Researcher: The target is a FAS1-like dehydratase domain-containing protein from Gammaproteobacteria.

Target sequence: MEIEKMALDIAEVNALVGKESALRAARHAANIPDIRHWCEVIQQDNRSYKEFEKNTVHAPAALLMVWTMPPLWSPESAAATEPHERAIKLLEDAGYGTGLAVALEQKFLRPLKVGERLSYRVKLSGVSSGEVETGIGRGYQLDLLYTFQNQDGDVVSEQLCRRAQVARITVPAKH

Starting minibinder: MDDTTPYRLRIKFLDDVEPPVLAIAIDHKLIAIIVNGFLNRVPNENGIHTVKDKDGDEKEIEIEVEEL

The predicted pose of the binder on its target:
């Protein structure tokens, strides 16, 4: 039997371009224990974090995503309600089920201080006009723009994730 | 340069890479980059670098860092 998949309505995906998610608050404020743990993991020992004694501590950029990410696991499945989630689901339902990272662009505009709490939105900022080719299949490129702000609404970071959603038509080589 | 200087980090994946991917400039010497579950530390130097994914497969990336 053929595997059922939905026909892609690219107009529906394009209609989502430019739309933003709801604002989501970080699960945790920027904090010293997480910063210390991160520094230990990446073996960083000679950075500005030695200024802890001066009570002026800026969060490393790495932890912005950690403090804002959803739970790694949840007992409840989340529906695809935000524009970028719906765009991805439309592509997945049409057979473009394999995600690939294409590029990242990360701008760090303001420091985040210990004690501050981030919030963020995700905008679907672009979809390729046609299919793109990759080494494992054809599909569409999506641009997702993350805007991180502190509790006062100041933009701390903007991060563009460029990904492709492809229909895998070959088995990847494995070693 | 200190951790309050605005900057831009660009990474292009020259080989096919599955998510999750997270890349962060750590300081003026190192970039931490997670490629499909494997943490890589590469020099903070513009140009082509080799990283590994969780399966040990080598992937080429192109890095550009720019102060804003």
């Amino acid at each position: 039997m053929e595997i059922e998949k939905m026909a892609l309505d690219i107009a529906e995906v394009n209609a989502l371009v430019g739309k933003e998610s709801a604002l989501r608050a970080a699960r945790h404020a920027a904090n010293i224990p997480d910063i210390r743990h991160w520094c230990e993991v990446i073996q960083q020992d000679n950075r500005s974090y030695k200024e802890f004694e001066k009570n002026t501590v800026h969060a490393p950029a790495a932890l912005l995503m950690v403090w804002t990410m959803p739970p790694l696991w949840s007992p409840e499945s989340a529906a695809a309600t935000e524009p970028h989630e719906r765009a991805i689901k439309l592509l997945e339902d049409a057979g473009y089920g394999t995600g690939l990272a294409v590029a990242l662009e990360q701008k760090f505009l303001r420091p985040l201080k210990v004690g501050e709490r981030l919030s963020y939105r995700v905008k679907l900022s672009g979809v390729s006009s046609g299919e793109v080719e990759t080494g494992i299949g054809r599909g569409y490129q999506l641009d997702l723009l993350y805007t991180f702000q502190n509790q006062d609404g100041d933009v701390v970071s903007e991060q563009l994730c460029r990904r492709a959603q492809v229909a895998r038509i070959t088995v990847p080589a494995k070693h | 340069m200190d951790d309050t200087t605005p900057y831009r980090l660009r990474i292009k994946f020259l080989d096919d890479v599955e998510p999750p991917v997270l890349a962060i400039a750590i300081d003026h010497k190192l970039i931490a980059i997670i490629v499909n579950g494997f943490l890589n530390r590469v020099p903070n130097e513009n140009g082509i670098h080799t990283v590994k994914d969780k399966d040990g497969d080598e992937k080429e990336i192109e890095i550009e860092v720019e102060e804003l």

Modeller: Every structure and binding outcome here is a computed prediction, not a measurement.

Researcher: The first step puts glutamate in place of Leu9 and methionine in place of Leu39 on the binder's strands. Leu9 forms a backbone hydrogen bond with target Gln106, while Leu39 grazes Val41 and Ile42. What happens?

Modeller: Predicted affinity falls sharply. Glu9 keeps that bond and adds contacts with Gln106, and Met39 rests against target Trp38 and Ile42, but binder Arg10 leaves target Glu105. Burying a charge at position 9 may be costly, though neither edit is isolated.

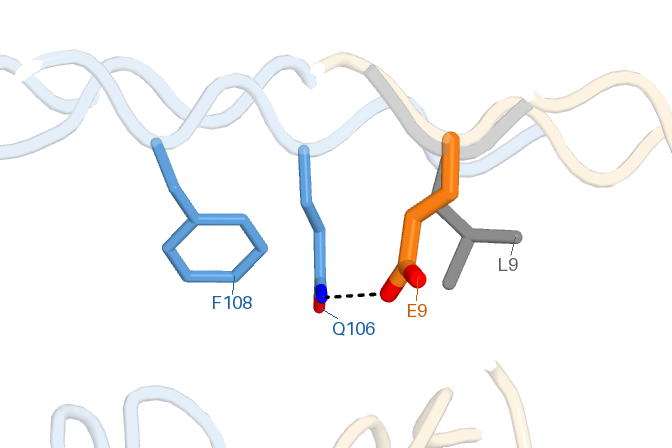
Glutamate in place of Leu9 near target Gln106 and Phe108, with the old side chain gray, the new one orange and target residues blue. Dashes in these pictures mark polar contacts in a single prediction; a bond that most other predictions lack is treated as absent in the text.

Researcher: What about lysine in place of Arg41 and proline in place of Asp57? Binder Arg41 lies against target Ile42 and hydrogen-bonds to Gln43; Asp57 only brushes target His175.

Modeller: Predicted binding is about the same, so the baseline stays. Lys41 hydrogen-bonds to the backbone of Ile42, and Pro57 has no lasting target contact. One long, positive side chain seems able to replace another.

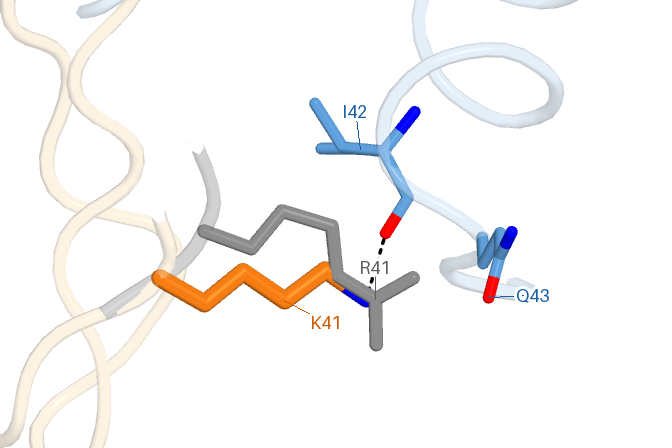
Lysine in place of Arg41, beside target Ile42 and Gln43.

Researcher: And aspartate in place of Thr4, with glutamate in place of Arg8? The binder's loop residue Thr4 touches target His58 and Pro111. Arg8, on its first strand, forms a salt bridge with target Glu105 but lies against the positive Lys107.

Modeller: The modelled interface improves, and this becomes the baseline. Asp4 hydrogen-bonds to His58, and Glu8 rests on Lys107. That bond or the relief of repulsion with Lys107 could be responsible, although Glu8 now sits near the negative Glu105 and binder Arg10 loses its salt bridge there.

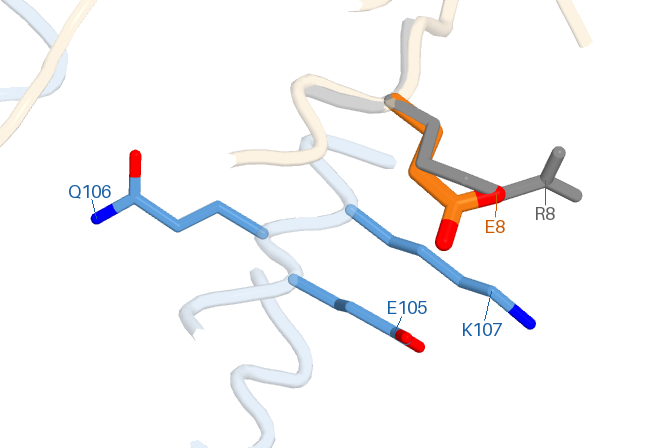
Glutamate in place of Arg8, with target Glu105, Gln106 and Lys107.

Researcher: How does lysine in place of Leu9 fare, at the binder's backbone bond to target Gln106?

Modeller: It is predicted to bind far more weakly, with no reliable placement on the target. Lysine could make the same backbone bond, so the side chain probably matters. With both charges faring badly, this position may need to be hydrophobic.

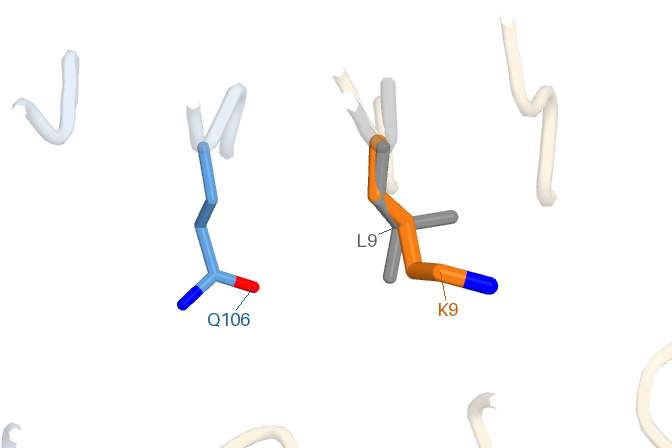
Lysine in place of Leu9, near target Gln106.

Researcher: On the binder's second strand, Ile24 touches target Ala61 and Ala62. What does valine in place of Ile24 do?

Modeller: Predicted affinity hardly moves, and the edit is not kept. Val24 still touches Ala62, and binder Ala32 gains contact with target Ile42. Valine is smaller but likewise greasy and branched near the backbone, which apparently suffices.

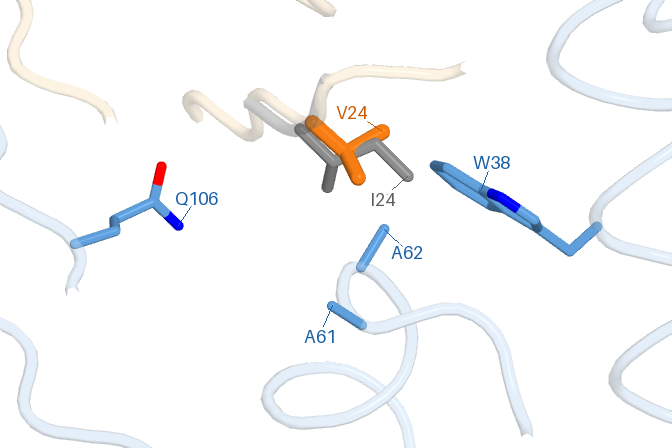
Valine in place of Ile24, among target Trp38, Ala61, Ala62 and Gln106.

Researcher: What about aspartate in place of Glu8, the binder residue resting on target Lys107 near Glu105?

Modeller: The modelled interface deteriorates greatly, leaving the binder's position uncertain. The charge is unchanged, so length may matter: arginine and glutamate both reach along Lys107, whereas aspartate is shorter and also less suited to strands.

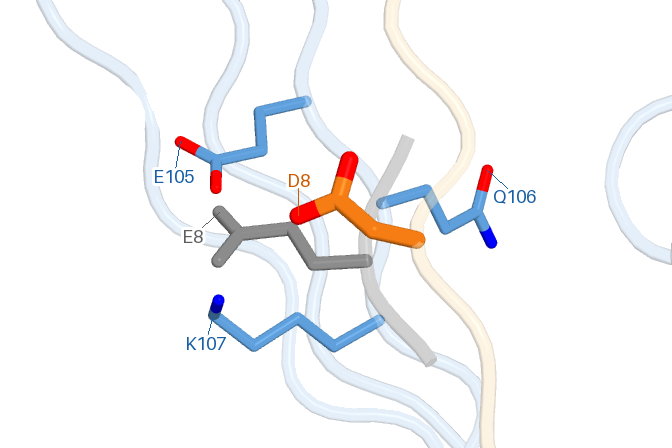
Aspartate in place of Glu8, beside target Glu105, Gln106 and Lys107.

Researcher: Suppose the binder has leucine in place of Ile24 and alanine in place of Leu68. The former position contacts target Ala61 and Ala62, and the latter, at the chain's end, Lys107.

Modeller: Predicted binding is much weaker, and no dependable arrangement emerges. Leucine branches farther out than isoleucine or valine and may fit poorly, while alanine may not reach Lys107. Either could explain it.

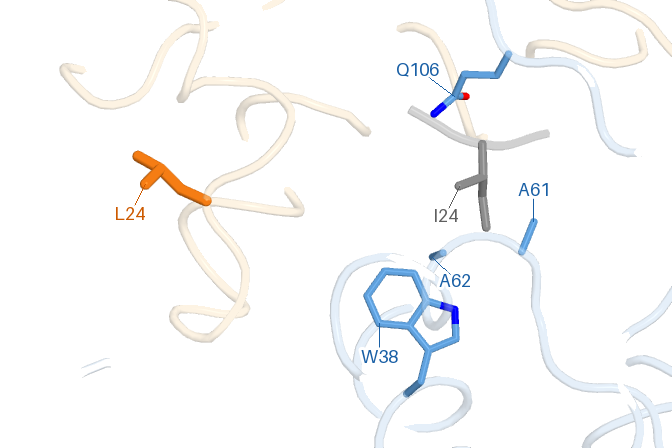
Leucine in place of Ile24, overlaid on the earlier pose near target Trp38, Ala61 and Ala62.

Researcher: Binder Tyr7 lies against target Phe108 and shares a backbone hydrogen bond with it. What happens with isoleucine in place of Tyr7?

Modeller: Predicted affinity drops steeply, and the binder has no convincing placement. Isoleucine suits strands and is hydrophobic, so the missing feature may be the broad aromatic ring against Phe108.

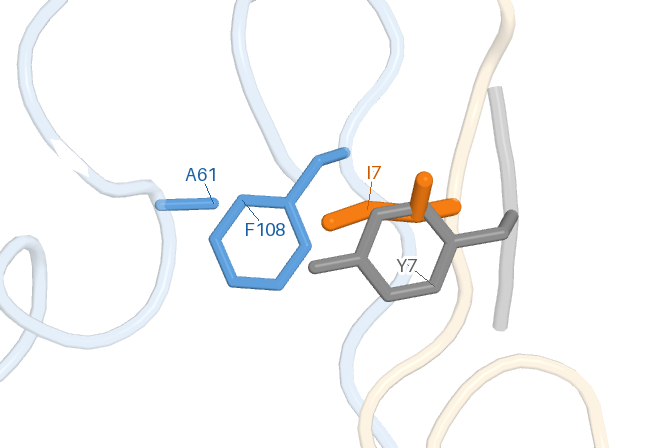
Isoleucine in place of Tyr7, near target Ala61 and Phe108.

Researcher: And isoleucine in place of Arg41? In this baseline, the binder's arginine only skims target Ile42 and Gln43.

Modeller: That design is predicted to bind much more weakly, without a trustworthy pose. Such light contacts don't explain the loss. Since lysine was tolerated earlier, a long, charged side chain may suit the binder's own surface here.

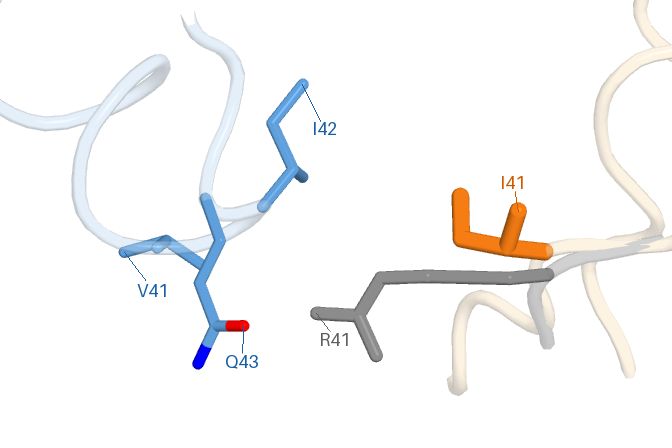
Isoleucine in place of Arg41, overlaid on the earlier pose beside target Val41, Ile42 and Gln43.

Researcher: What does glutamate in place of Tyr7 do, where the binder meets target Phe108?

Modeller: The modelled interface deteriorates severely, and the pose is unresolved. Glutamate brings charge to a nonpolar neighbour and, like isoleucine, lacks a ring. Both results suggest that aromatic packing matters here.

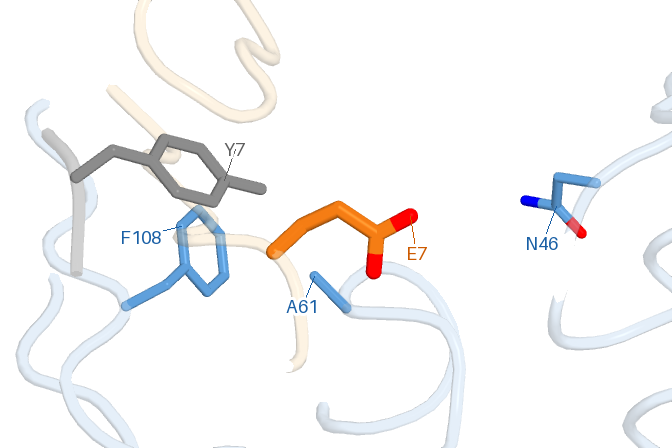
Glutamate in place of Tyr7, overlaid on the earlier pose near target Asn46, Ala61 and Phe108.

Researcher: Consider tryptophan in place of Ile11 and valine in place of Leu22. Binder Ile11 makes a backbone hydrogen bond with target Leu104, and Leu22 touches Met65 on a target helix.

Modeller: Predicted affinity falls a long way, with no credible docking. Tryptophan may crowd the paired strands, or valine may fall short of Met65; their effects can't be separated.

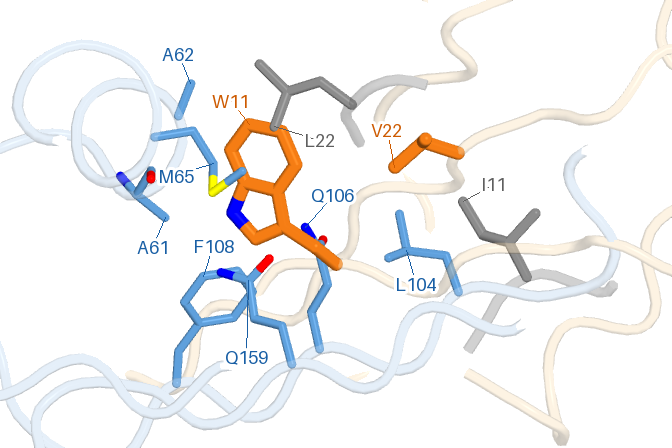
Tryptophan in place of Ile11 and valine in place of Leu22, overlaid on the earlier pose near target Met65, Leu104 and Gln106.

Researcher: What about lysine in place of Leu9 together with leucine in place of Ile24? Those binder positions meet target Gln106 and the Ala61–Ala62 patch, respectively.

Modeller: Predicted binding is far weaker, again with uncertain placement. Lys9 did this alone, so we learn little about Leu24 except that it offers no rescue.

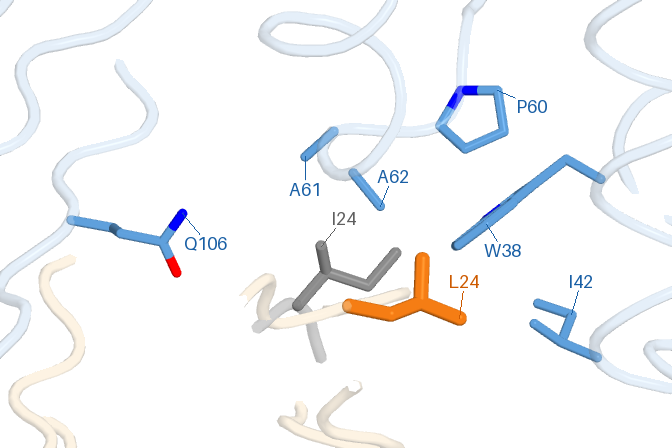
Leucine in place of Ile24, with target Trp38, Ile42, Ala61 and Ala62.

Researcher: In a binder loop, Pro19 touches target Gly99 and Leu100. How does leucine in place of Pro19 fare?

Modeller: It is predicted to bind more tightly and becomes the baseline. Leu19 forms a backbone hydrogen bond with Gly99 and extends its packing to target Ala101 and Arg163. Binder Glu18 also settles against target Thr98 and Leu100. Proline has no backbone NH to donate, so leucine probably helps through both its backbone and its longer reach.

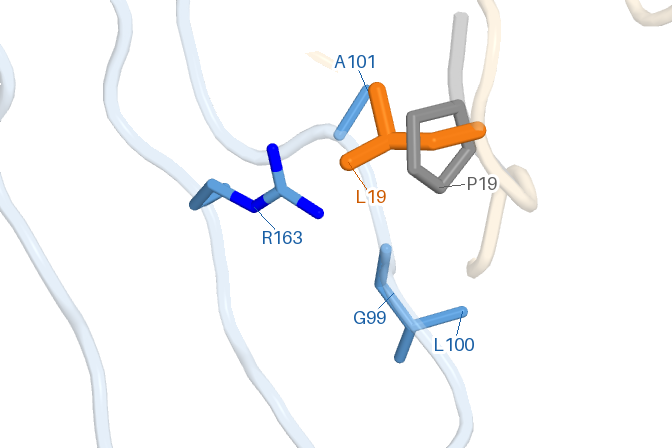
Leucine in place of Pro19, among target Gly99, Leu100, Ala101 and Arg163.

Researcher: And proline in place of Asp16, plus proline in place of Ala25? Binder Asp16 touches target Leu100 and Ile136 and hydrogen-bonds to the Gly135 backbone. Ala25, on the second strand, grazes target Ala62.

Modeller: The modelled interface deteriorates greatly as the binder shifts. Pro16 retains only Ile136, and Pro25 has no stable contact. Binder Ile33 gains target Trp38, but binder Val21, Leu22 and Ile24 lose target Ala101, Met65 and Trp38, respectively. The lost hydrogen bond or a distorted strand could be responsible.

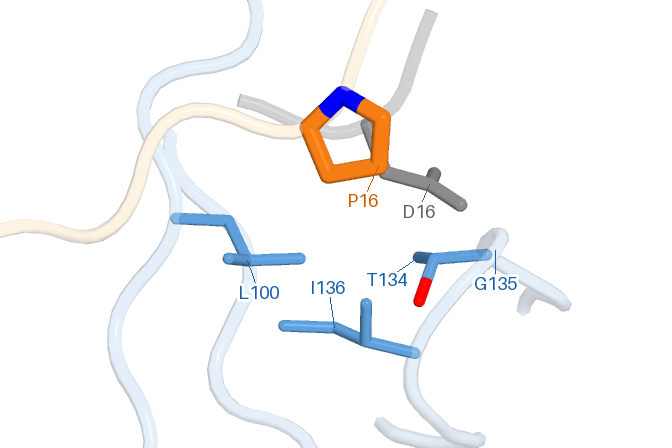
Proline in place of Asp16, near target Leu100, Thr134, Gly135 and Ile136.

Researcher: Binder Phe13 covers target Ala101, Val102 and Ala103, with a backbone hydrogen bond to Val102. What about leucine in place of Phe13?

Modeller: Predicted affinity falls, though less drastically. Leu13 keeps the bond and most of the packing but misses Ala103, and binder Asp16 loses target Leu100. The larger ring probably covers these small residues better.

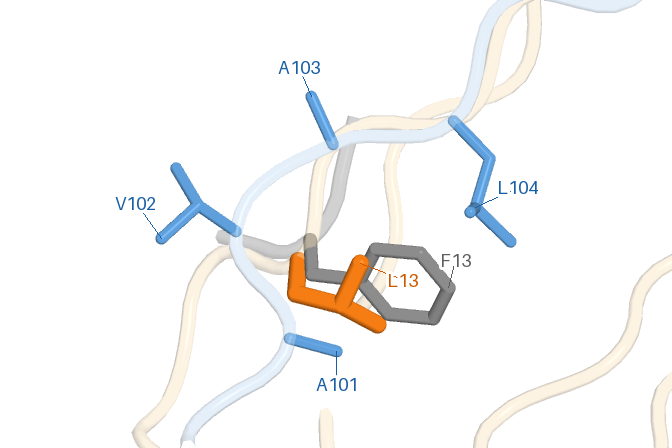
Leucine in place of Phe13, along target Ala101, Val102, Ala103 and Leu104.

Researcher: What happens with proline in place of Ala25 and lysine in place of Glu45? Binder Ala25 lightly touches target Ala62, while Glu45, in a loop, has no persistent contact.

Modeller: The design is predicted to bind far more weakly. Neither new residue holds the target, and the binder shifts. Binder Glu18, Ile24 and Asn36 find target Ile136, Leu72 and Trp38, respectively, but the same second-strand contacts vanish as with the earlier prolines. That suggests Pro25 disrupts the strand, though it never appears alone.

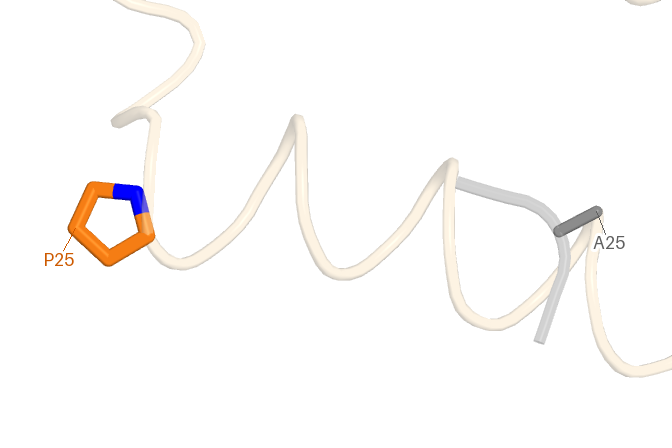
Proline in place of Ala25, with the old binder overlaid on the new pose and no target residue close enough to draw.

Researcher: How about lysine in place of Arg10 and arginine in place of Glu60? Binder Arg10 rests on target Glu105; Glu60 makes no regular contact.

Modeller: Predicted binding is essentially unchanged, so the baseline stands. Lys10 still rests on Glu105 and Arg60 stays clear of the target, while binder Asp16 loses target Leu100. Either positive side chain seems acceptable beside Glu105.

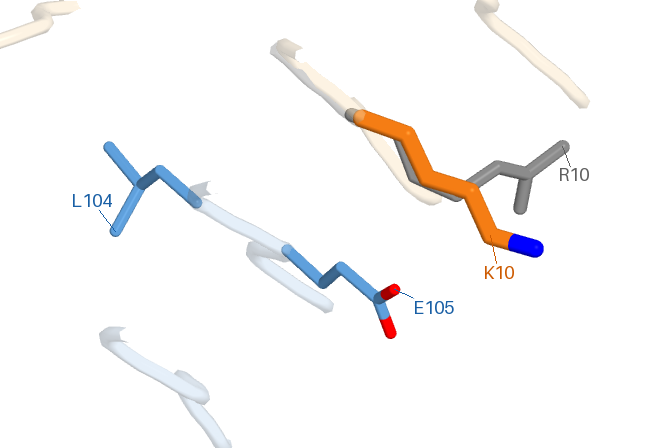
Lysine in place of Arg10, near target Leu104 and Glu105.

Researcher: Which design is best overall?

Modeller: The one carrying aspartate in place of Thr4, glutamate in place of Arg8 and leucine in place of Pro19. It is predicted to bind far more tightly than the start, with a confidently modelled interface.

Final sequence: MDDDTPYELRIKFLDDVELPVLAIAIDHKLIAIIVNGFLNRVPNENGIHTVKDKDGDEKEIEIEVEEL

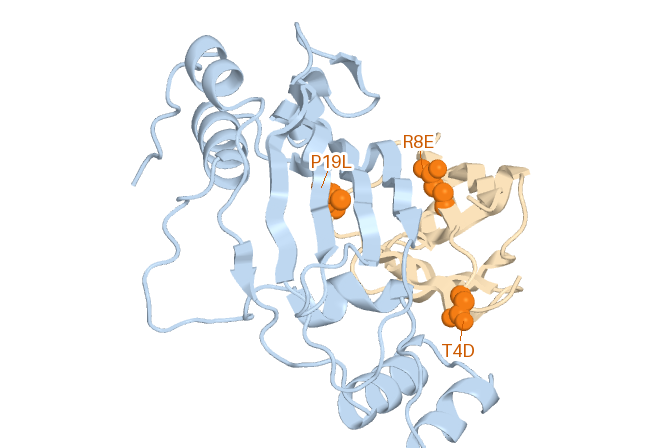
The final complex, with the target pale blue, the binder pale orange and side chains that differ from the start as orange spheres.

Researcher: What does this target want from a binder?

Modeller: The predictions favor backbone pairing along the target strand from Gly99 to Phe108, through binder positions 7, 9, 11, 13, 17 and 19. They prefer aromatic rings at 7 and 13, leucine at 9 and 19, and arginine or lysine at 10. Glutamate at 8, beside target Lys107, is favored together with aspartate at 4. The best model also anchors binder Asp16 to the target's Gly135 backbone and Glu18 to Arg168.

Hydrophobic binder residues 22, 24, 26, 32, 34 and 39 cover the target's helical patch around Trp38, Ile42, Ala62 and Met65, with isoleucine or valine suiting 24. The predictions argue against charge at 9, aspartate at 8, isoleucine at 41 and losing either ring. From paired edits only, they also caution against proline at 16 or 25, leucine at 24, alanine at 68, and tryptophan at 11 with valine at 22.